The target is the bacterial UPF0250 protein DDW55_15180.

Target sequence: MSDEENAEAGKLEFPCQIGIKAMGRQTEQFAEIVKAVVAMHVNDDAIVEVRIRSSSAGKYLSVTCEVQLEDREQMEAIYAAMFEHPDILMTL

Starting antibody Fv, numbered sequentially along each chain: VH: QVQLVQSGAEVKKPGSSVKVSCKASGGTSTSYLDHWVRQAPGQGLEYLGYIHSLSGETNYNEKFKGRVTITADKSTSTAYMELSSLRSEDTAVYYCARQDLSDYEDPPFYWGQGTMVTVSS VL: DVVMTQSPLSLPVTLGQPASISCRSSQSVVESDDFNFLYWFQQRPGQSPRRLIYKISNRASGVPDRFSGSGSGTDFTLKISRVEAEDVGVYYCMQEKDLLLTFGQGTKLEIK

Here is the predicted structure of the unmutated complex.
Amino acid sequence: MSDEENAEAGKLEFPCQIGIKAMGRQTEQFAEIVKAVVAMHVNDDAIVEVRIRSSSAGKYLSVTCEVQLEDREQMEAIYAAMFEHPDILMTL
Amino acid sequence: QVQLVQSGAEVKKPGSSVKVSCKASGGTSTSYLDHWVRQAPGQGLEYLGYIHSLSGETNYNEKFKGRVTITADKSTSTAYMELSSLRSEDTAVYYCARQDLSDYEDPPFYWGQGTMVTVSS
Amino acid sequence: DVVMTQSPLSLPVTLGQPASISCRSSQSVVESDDFNFLYWFQQRPGQSPRRLIYKISNRASGVPDRFSGSGSGTDFTLKISRVEAEDVGVYYCMQEKDLLLTFGQGTKLEIK
């Protein structure tokens, strides 16, 4: 899923598959936090891939969940939950 | 829409401290960075640091580390920037700027009106 | 740390003509980098800055399509296809790296 598709989420047609990215401090728990937040709002097995990247200085982690979305309500619920989570510093 | 209203202009003596406030109204965002930026007369923008709304994390431009403190008070929706050991070269307009992290497509920046701080002996 | 260098620092332009502002960063920015972003801001006389471009080339809401951003690596450009009187002001590139912001020196655009 490209960054261009994420940037144009308001024009998405559902169902679709997108990459949902979250950034936070590099901790043992961060990847599992992101996966759990996403998993709460999608169908079983909807997370098809998880990618993890570290910042060059190692201070931050970026977690991308490739997610099968059935409707806009699932997407909006994921982002709303991420925006309220103190360990998620930024969505991408 | 978020509006950021800053405290009024201040005149300070060298060696003293100043604390500028930035009160937010409107908007429903819970996740944001409150950045502080200054602009000396006729000069460009210079970054001071940020505070993250949910985690309380602060980080500062190394140039100002040790002299700048950024805080927030959620009960009053107000962020603060304090600069100590003031020098004449600290004379500037100080801006707060909110980077709204609750918009995944176009995370906007909102800017306060600026606060003039004059340091003179 | 990050150093942002703009050129020119002063840009007199005839109304209706194009303008181009260059920005170079000491640290590479690529679109796939989740920790490193390039922005352009406009500051009109007597006003607070406003964002024009985010993530190298995306126009912010309400920004006219005569503004465009491009570039990659260490070299970025803001273009105005036809300068209007309201475009007078100072333009800044900015790099957000690991949540910290670094501004270029600014380019003052004036109508000549």
């Amino acid at each position: 899923m490209s960054d261009e598709e994420n940037a144009e989420a308001g024009k998405l047609e559902f169902p679709c598959q997108i990459g949902i990215k979250a950034m936070g401090r590099q901790t043992e728990q961060f990847a599992e936090i992101v996966k759990a937040v996403v998993a709460m709002h999608v169908n079983d097995d909807a997370i098809v891939e998880v990618r993890i990247r570290s910042s060059s200085a190692g201070k931050y982690l970026s977690v991308t969940c490739e997610v099968q979305l059935e409707d806009r309500e699932q997407m909006e619920a994921i982002y709303a939950a991420m925006f309220e989570h103190p360990d998620i510093l930024m969505t991408l | 829409q978020v509006q950021l209203v800053q405290s009024g202009a201040e005149v300070k003596k060298p060696g003293s401290s100043v604390k500028v406030s930035c009160k937010a109204s409107g908007g429903t965002s819970t996740s944001y960075l409150d950045h502080w930026v200054r602009q000396a007369p006729g000069q460009g923008l210079e970054y001071l640091g940020y505070i993250h709304s949910l985690s309380g994390e602060t980080n500062y431009n190394e140039k100002f580390k040790g002299r700048v403190t950024i805080t927030a008070d959620k009960s009053t929706s107000t962020a603060y920037m304090e600069l100590s050991s003031l020098r004449s070269e600290d004379t500037a307009v100080y801006y707060c700027a909110r980077q709204d992290l609750s918009d995944y497509e176009d995370p906007p920046f909102y800017w306060g009106q600026g606060t003039m701080v004059t340091v003179s002996s | 740390d990050v150093v942002m260098t703009q050129s020119p620092l002063s840009l007199p332009v005839t109304l209706g003509q194009p303008a181009s502002i260059s920005c170079r960063s000491s640290q590479s920015v690529v679109e796939s980098d989740d920790f490193n972003f390039l922005y352009w801001f406009q500051q009109r006389p007597g006003q607070s800055p406003r964002r024009l471009i985010y993530k190298i080339s995306n126009r912010a809401s309400g920004v006219p399509d005569r503004f465009s951003g491009s570039g990659s690596g260490t070299d970025f450009t803001l273009k105005i296809s036809r300068v209007e009187a309201e475009d007078v002001g100072v333009y800044y590139c900015m790099q957000e790296k690991d949540l910290l912001l670094t501004f270029g020196q600014g380019t003052k655009l004036e109508i000549k």

All structures and binding outcomes described here are computed predictions, not measurements.

Trial 1 makes heavy-chain E105F and P107Y and light-chain N36S in the starting design, the initial reference. Of the old residues, only Glu105 steadily touches the target, at Ala9. Predicted affinity is much higher, and all three substitutions enter the reference. Phe105 rests against target Asn6 and Ala7, while Tyr107 meets target Met90 and Leu92 and hydrogen-bonds to the Thr91 backbone. Ser36 makes no steady contact, so the rings probably supply the gain, although neither is tested alone.

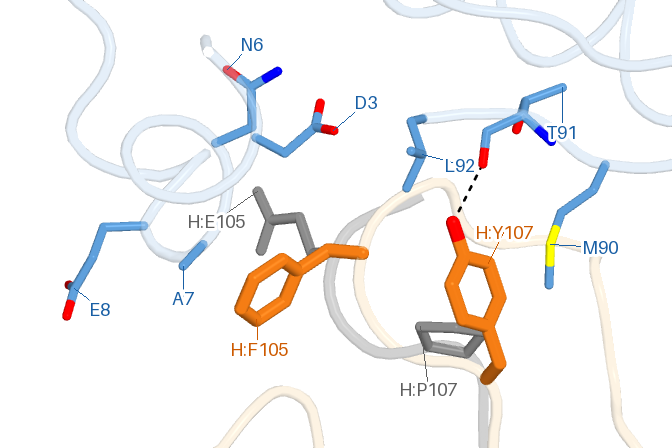
Heavy-chain E105F and P107Y (old side chains gray, new orange) with target Asn6, Ala7, Met90, Thr91 and Leu92 (blue). Only one of the repeated predictions is pictured each time, with dashes for its possible hydrogen bonds; the text goes by what most predictions agree on, which may be fewer bonds.

Trial 2 combines heavy-chain L101W and S102Y with light-chain D34V. Leu101 touches target Met90, Ser102 grazes target Phe83, and Asp34 forms a salt bridge with target Arg53. The calculation disfavors the set. Trp101 adds target Leu89 and Tyr102 leans on Phe83, but Val34 has no steady partner. The added packing may not repay the lost charge pair.

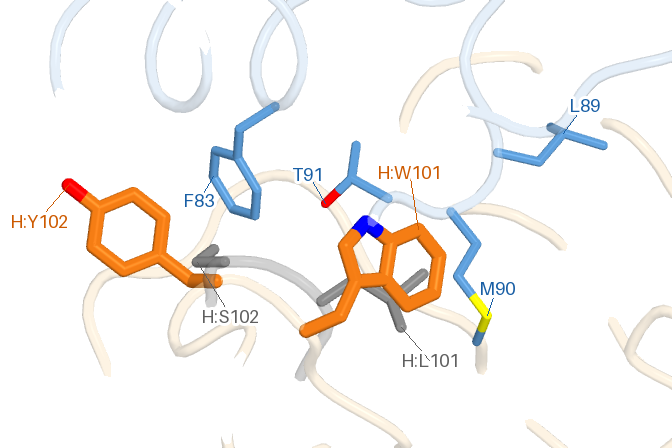
Heavy-chain L101W and S102Y with target Phe83, Leu89 and Met90.

Trial 3 tests heavy-chain L54K and D103Y with light-chain N58K. Leu54 lies against target Glu84 and Pro86, Asp103 brushes target Phe83, and Asn58 has no steady contact. Predicted affinity is essentially unchanged, and the reference stays. Lys54 hydrogen-bonds to the target backbone at Phe83, His85 and Ile88, perhaps an even trade for the leucine's packing.

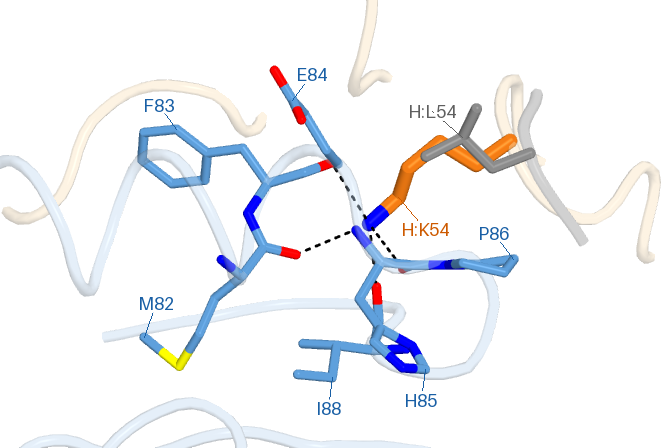
Heavy-chain L54K with target Phe83, Glu84, His85, Pro86 and Ile88.

Trial 4 introduces heavy-chain E57Q and light-chain D34N and F37W. Glu57 forms salt bridges with target Arg25 and Lys59, Asp34 pairs with target Arg53, and Phe37 touches target Met90 and Leu92. The variant comes out far behind in the prediction, with no reliable binding arrangement. Neutralizing both acids and enlarging the ring are each plausible causes.

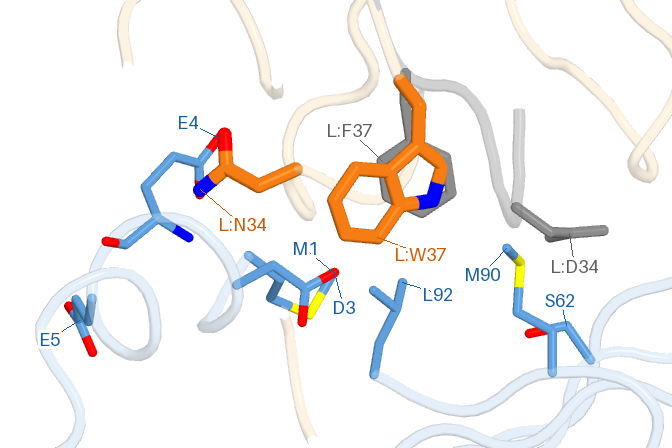
Light-chain D34N and F37W, overlaid on the reference pose, with target Ser62, Met90 and Leu92.

Trial 5 makes light-chain D34E, F37Y and E96M. Asp34 and Phe37 hold the contacts just described, and Glu96 skims target Met90. These substitutions are predicted to impair binding severely. Tyr37 keeps the same partners and Met96 packs against Met90, but Glu34 leaves target Arg53 for Ser55 and Ser56. The longer acid may fit that salt bridge poorly.

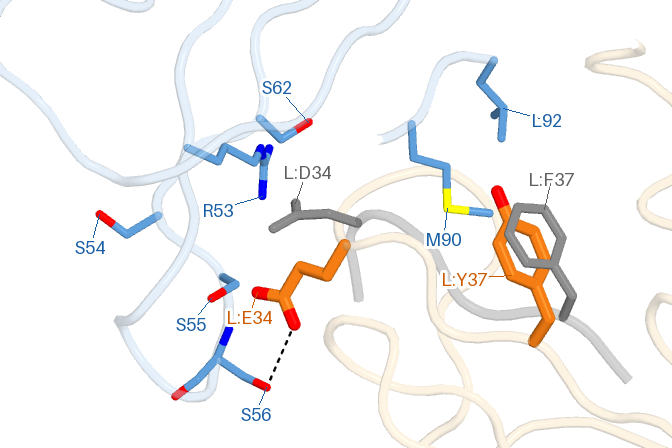
Light-chain D34E and F37Y with target Arg53, Ser55, Ser56, Met90 and Leu92.

Trial 6 is heavy-chain S102D alone, at the serine grazing target Phe83. Predicted affinity is much lower, and the antibody cannot be placed with confidence. A carboxylate is costly to strip of water and probably suits this aromatic neighborhood badly.

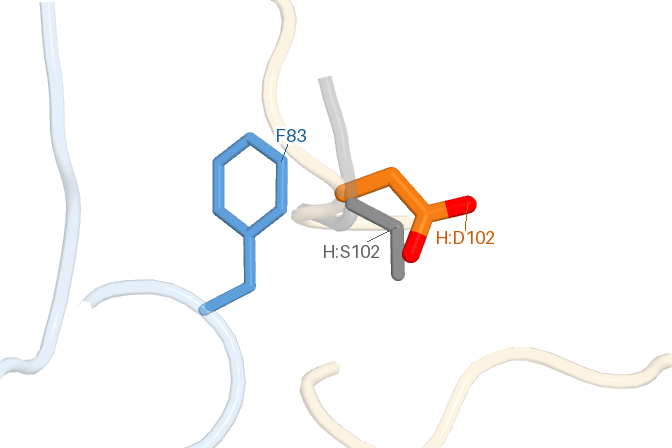
Heavy-chain S102D, overlaid on the reference pose, with target Phe83.

Trial 7 joins heavy-chain S102M to light-chain F35M and D98V. Ser102 borders target Phe83, Phe35 nestles among target strand residues including Met23, Met90 and Leu92, and Asp98 touches target Met23 and Tyr60. The calculation strongly disfavors the variant. No dependable pose emerges, so the cause is uncertain, though losing the well-surrounded ring is a candidate.

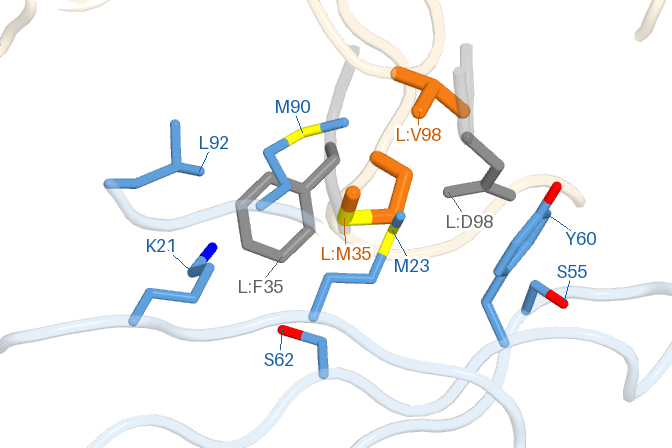
Light-chain F35M and D98V with target Met23, Tyr60, Met90 and Leu92.

Trial 8 makes heavy-chain S31R and D106E and light-chain K97E. Ser31 lightly touches target Phe83, Lys97 grazes target Ser56, and Asp106 has no steady partner. The result is far inferior by the score. Arg31 packs against Phe83, but the antibody shifts and heavy-chain Glu57 loses target Lys59 and Leu89. That disturbance may outweigh the new contact.

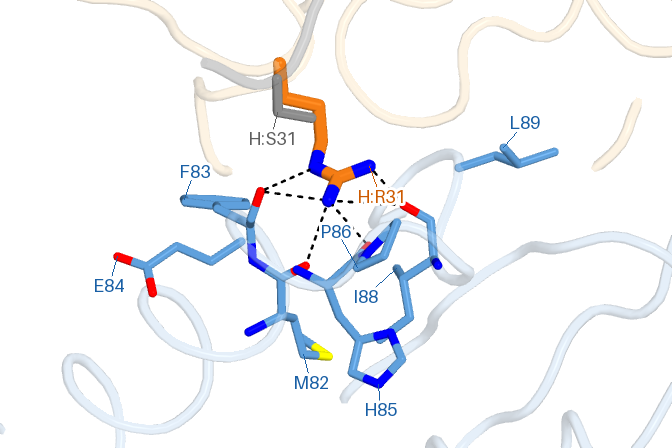
Heavy-chain S31R with target Phe83 and its neighbors.

Trial 9 combines heavy-chain L54N, E57D and Y107P. Leu54 touches target Glu84 and Pro86, Glu57 pairs with target Arg25 and Lys59, and Tyr107 spans target Met90 to Leu92. Predicted affinity is sharply lower. Asn54 bonds to the target Phe83 backbone and Asp57 keeps Arg25, but Pro107 has no steady contact and light-chain Phe35 loses some packing. Removing the tyrosine is a likely contributor.

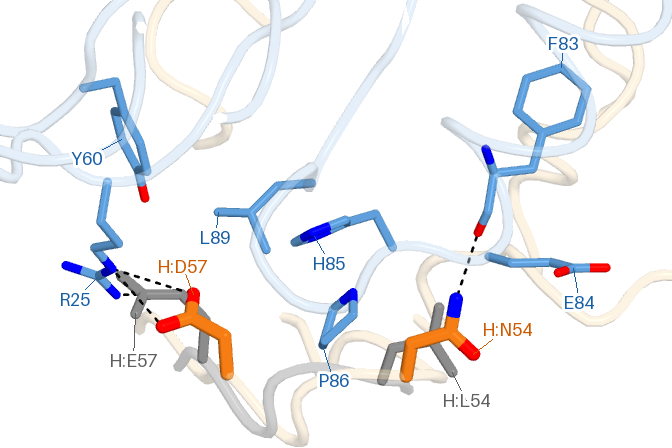
Heavy-chain E57D and L54N with target Arg25, Phe83, Glu84, Pro86 and Leu89.

Trial 10 brings together heavy-chain S31R and L54K and light-chain K97E. The old residues lie by target Phe83, the Glu84 and Pro86 pair, and Ser56, respectively. The set is predicted to impair binding. Arg31 bonds to the target backbone around Phe83, and Lys54 forms a salt bridge with Glu84. As in trial 8, however, heavy-chain Glu57 loses target Lys59 and Leu89, suggesting that the new bonds come at a price.

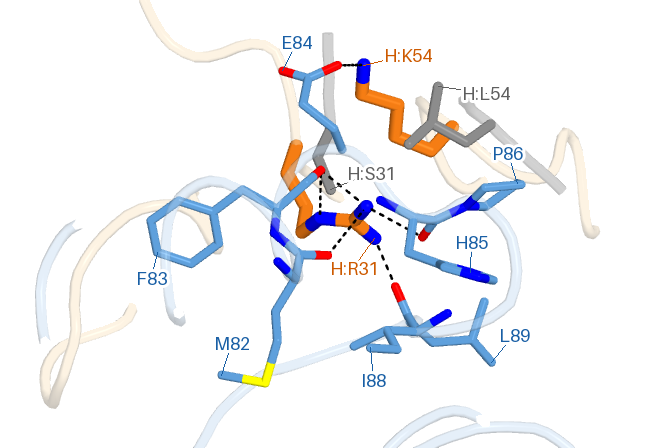
Heavy-chain S31R and L54K with target Met82, Phe83, Glu84, His85 and Ile88.

Trial 11 tests only light-chain D98N, where the aspartate meets target Met23 and Tyr60. It falls far behind in the prediction and yields no trustworthy pose. Asparagine has nearly the same shape, so charge or hydrogen-bonding pattern probably matters, although the aspartate's contacts do not show why.

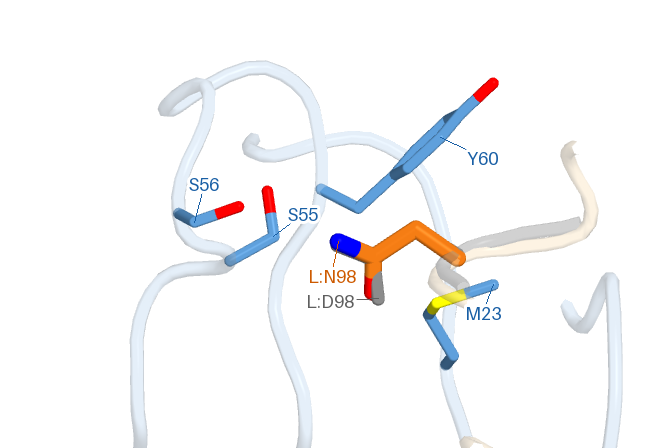
Light-chain D98N, overlaid on the reference pose, with target Met23, Ser55, Ser56 and Tyr60.

Trial 12 isolates heavy-chain E57D. The glutamate pairs with target Arg25 and Lys59, hydrogen-bonds to Tyr60 and touches Leu89. The substitution is predicted to improve binding and is carried into the reference. Asp57 keeps Arg25 and Leu89 while giving up the other two, and the backbone of heavy-chain Thr58 now bonds to Arg25. The shorter acid may draw that arginine closer to the loop. The loss in trial 9 therefore probably involves its other substitutions.

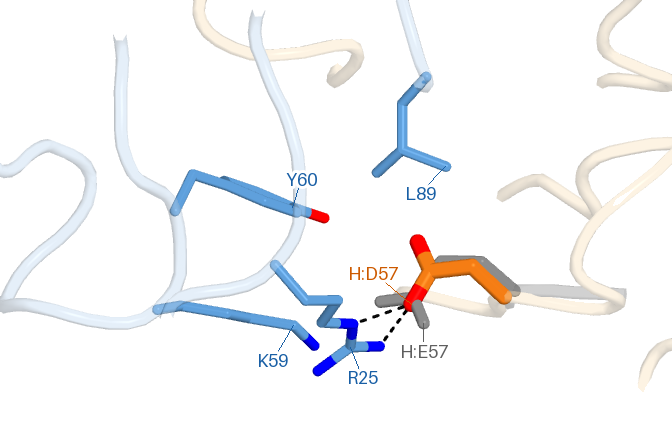
Heavy-chain E57D with target Arg25, Lys59, Tyr60 and Leu89.

Trial 13 makes heavy-chain L54K, Q99E and D103Y. Leu54 rests on target Glu84 and Pro86, Gln99 grazes target Met90, and Asp103 skims target Phe83 and Thr91. Predicted affinity is lower. Lys54 bonds to the target backbone and Tyr103 reaches target Ser2, but heavy-chain Thr58 loses its bond to target Arg25. That loss, or the new charge beside Met90, could explain the difference from trial 3.

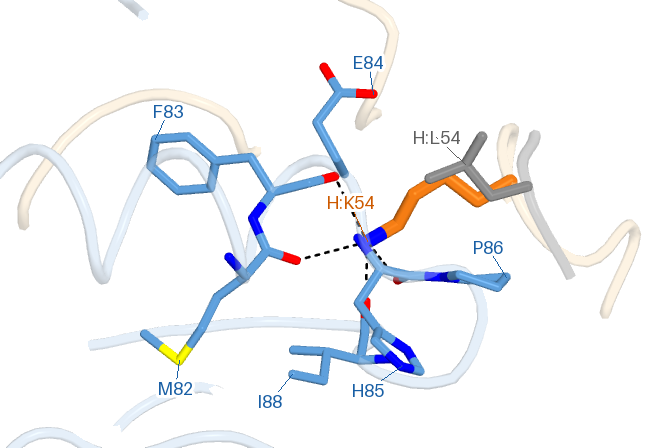
Heavy-chain L54K with target Met82, Phe83, His85, Pro86 and Ile88.

Trial 14 introduces heavy-chain D57Y, L101F and Y107L. Asp57 pairs with target Arg25, the other two touch target Met90, and Tyr107 also bonds to target Thr91. The variant is strongly disfavored by the calculation. It adopts a different pose, with Tyr57 against target Ala80, Phe83 and Glu84. The lost salt bridge and hydrogen bond probably help orient the reference.

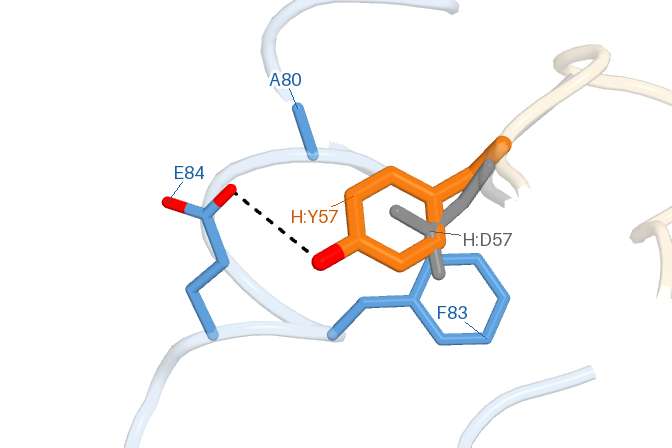
Heavy-chain D57Y with target Ala80, Phe83 and Glu84, the reference antibody overlaid on the new pose.

Trial 15 tests heavy-chain Y50N and S55F with light-chain D33I. Tyr50 hydrogen-bonds to target Tyr60, Ser55 brushes target Pro86 and Leu89, and Asp33 lacks a steady contact. By the score, the variant is greatly inferior. Phe55 meets target Arg25 and Leu89, and Ile33 meets target Arg53, but the pose shifts. Heavy-chain positions 50, 52 and 58 lose their hydrogen bonds to the target, which the added packing apparently cannot replace.

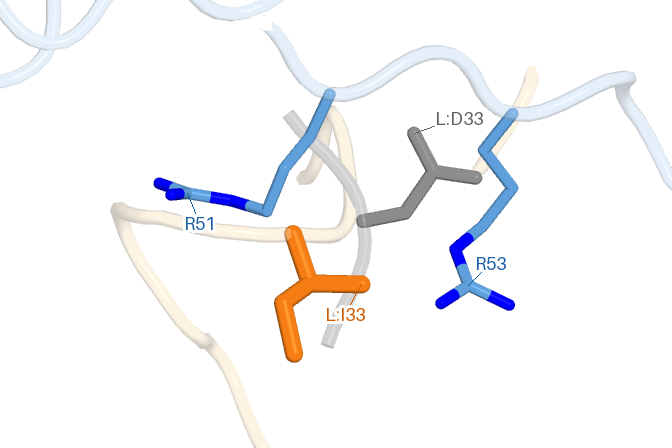
Light-chain D33I with target Arg51 and Arg53, the reference antibody overlaid on the new pose.

Trial 16 makes light-chain F35D, at the ring seated among target Lys21 to Met23, Ser62 and Met90 to Leu92. Predicted affinity is far lower. Asp35 retains only Leu92, presumably because a small, charged side chain cannot cover this largely nonpolar surface.

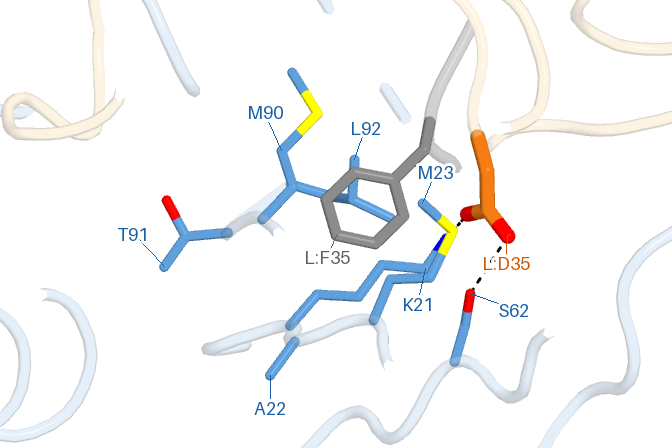
Light-chain F35D with target Lys21, Met23, Ser62, Met90 and Leu92.

Trial 17 is light-chain E96F, where the glutamate just reaches target Met90. The variant comes out behind in the prediction. Phe96 packs against Met90, but light-chain Asp98 loses target Met23 and Ser56, suggesting that the bulky ring displaces its own loop.

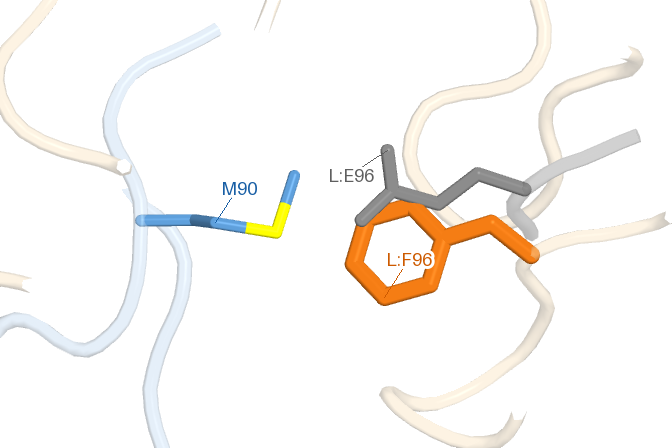
Light-chain E96F with target Met90.

The best design is that of trial 12, carrying heavy-chain E57D, E105F and P107Y and light-chain N36S. Its predicted affinity is much higher than that of the starting design, and its interface is modelled with confidence.

Final sequence: VH: QVQLVQSGAEVKKPGSSVKVSCKASGGTSTSYLDHWVRQAPGQGLEYLGYIHSLSGDTNYNEKFKGRVTITADKSTSTAYMELSSLRSEDTAVYYCARQDLSDYFDYPFYWGQGTMVTVSS VL: DVVMTQSPLSLPVTLGQPASISCRSSQSVVESDDFSFLYWFQQRPGQSPRRLIYKISNRASGVPDRFSGSGSGTDFTLKISRVEAEDVGVYYCMQEKDLLLTFGQGTKLEIK

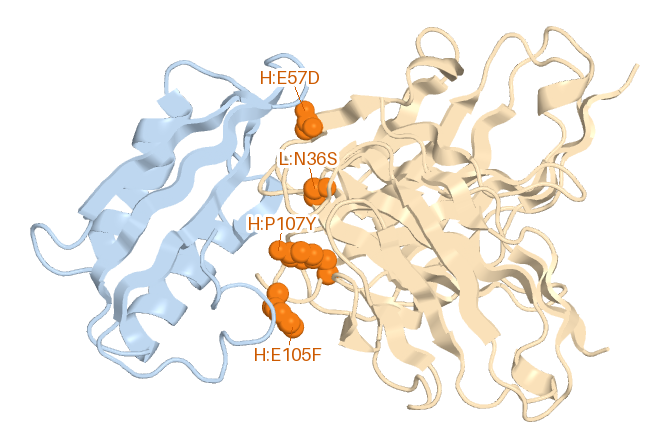
The final complex, with the target pale blue, the antibody pale orange and the substituted side chains as orange spheres.

The predictions favor a binder that covers the target's strand surface at Met23 and Leu89 to Leu92 with aromatic and aliphatic side chains. Light-chain Phe35 has the most direct support, and light-chain Phe37 and Leu99 and heavy-chain Leu101 and Tyr107 share the patch. The tyrosine also bonds to the target backbone, while heavy-chain Phe105 extends the interface to target Asn6 and Ala7.

Around this core, the predictions favor short acids: heavy-chain Asp57 at target Arg25, light-chain Asp98 by target Ser56 and Tyr60, and, less certainly, light-chain Asp34 at target Arg53. They disfavor aspartate at light-chain 35 or heavy-chain 102, asparagine at light-chain 98, and phenylalanine at light-chain 96. More broadly, they disfavor larger side chains that gain a local contact while unsettling the hydrogen bonds and salt bridges already in place.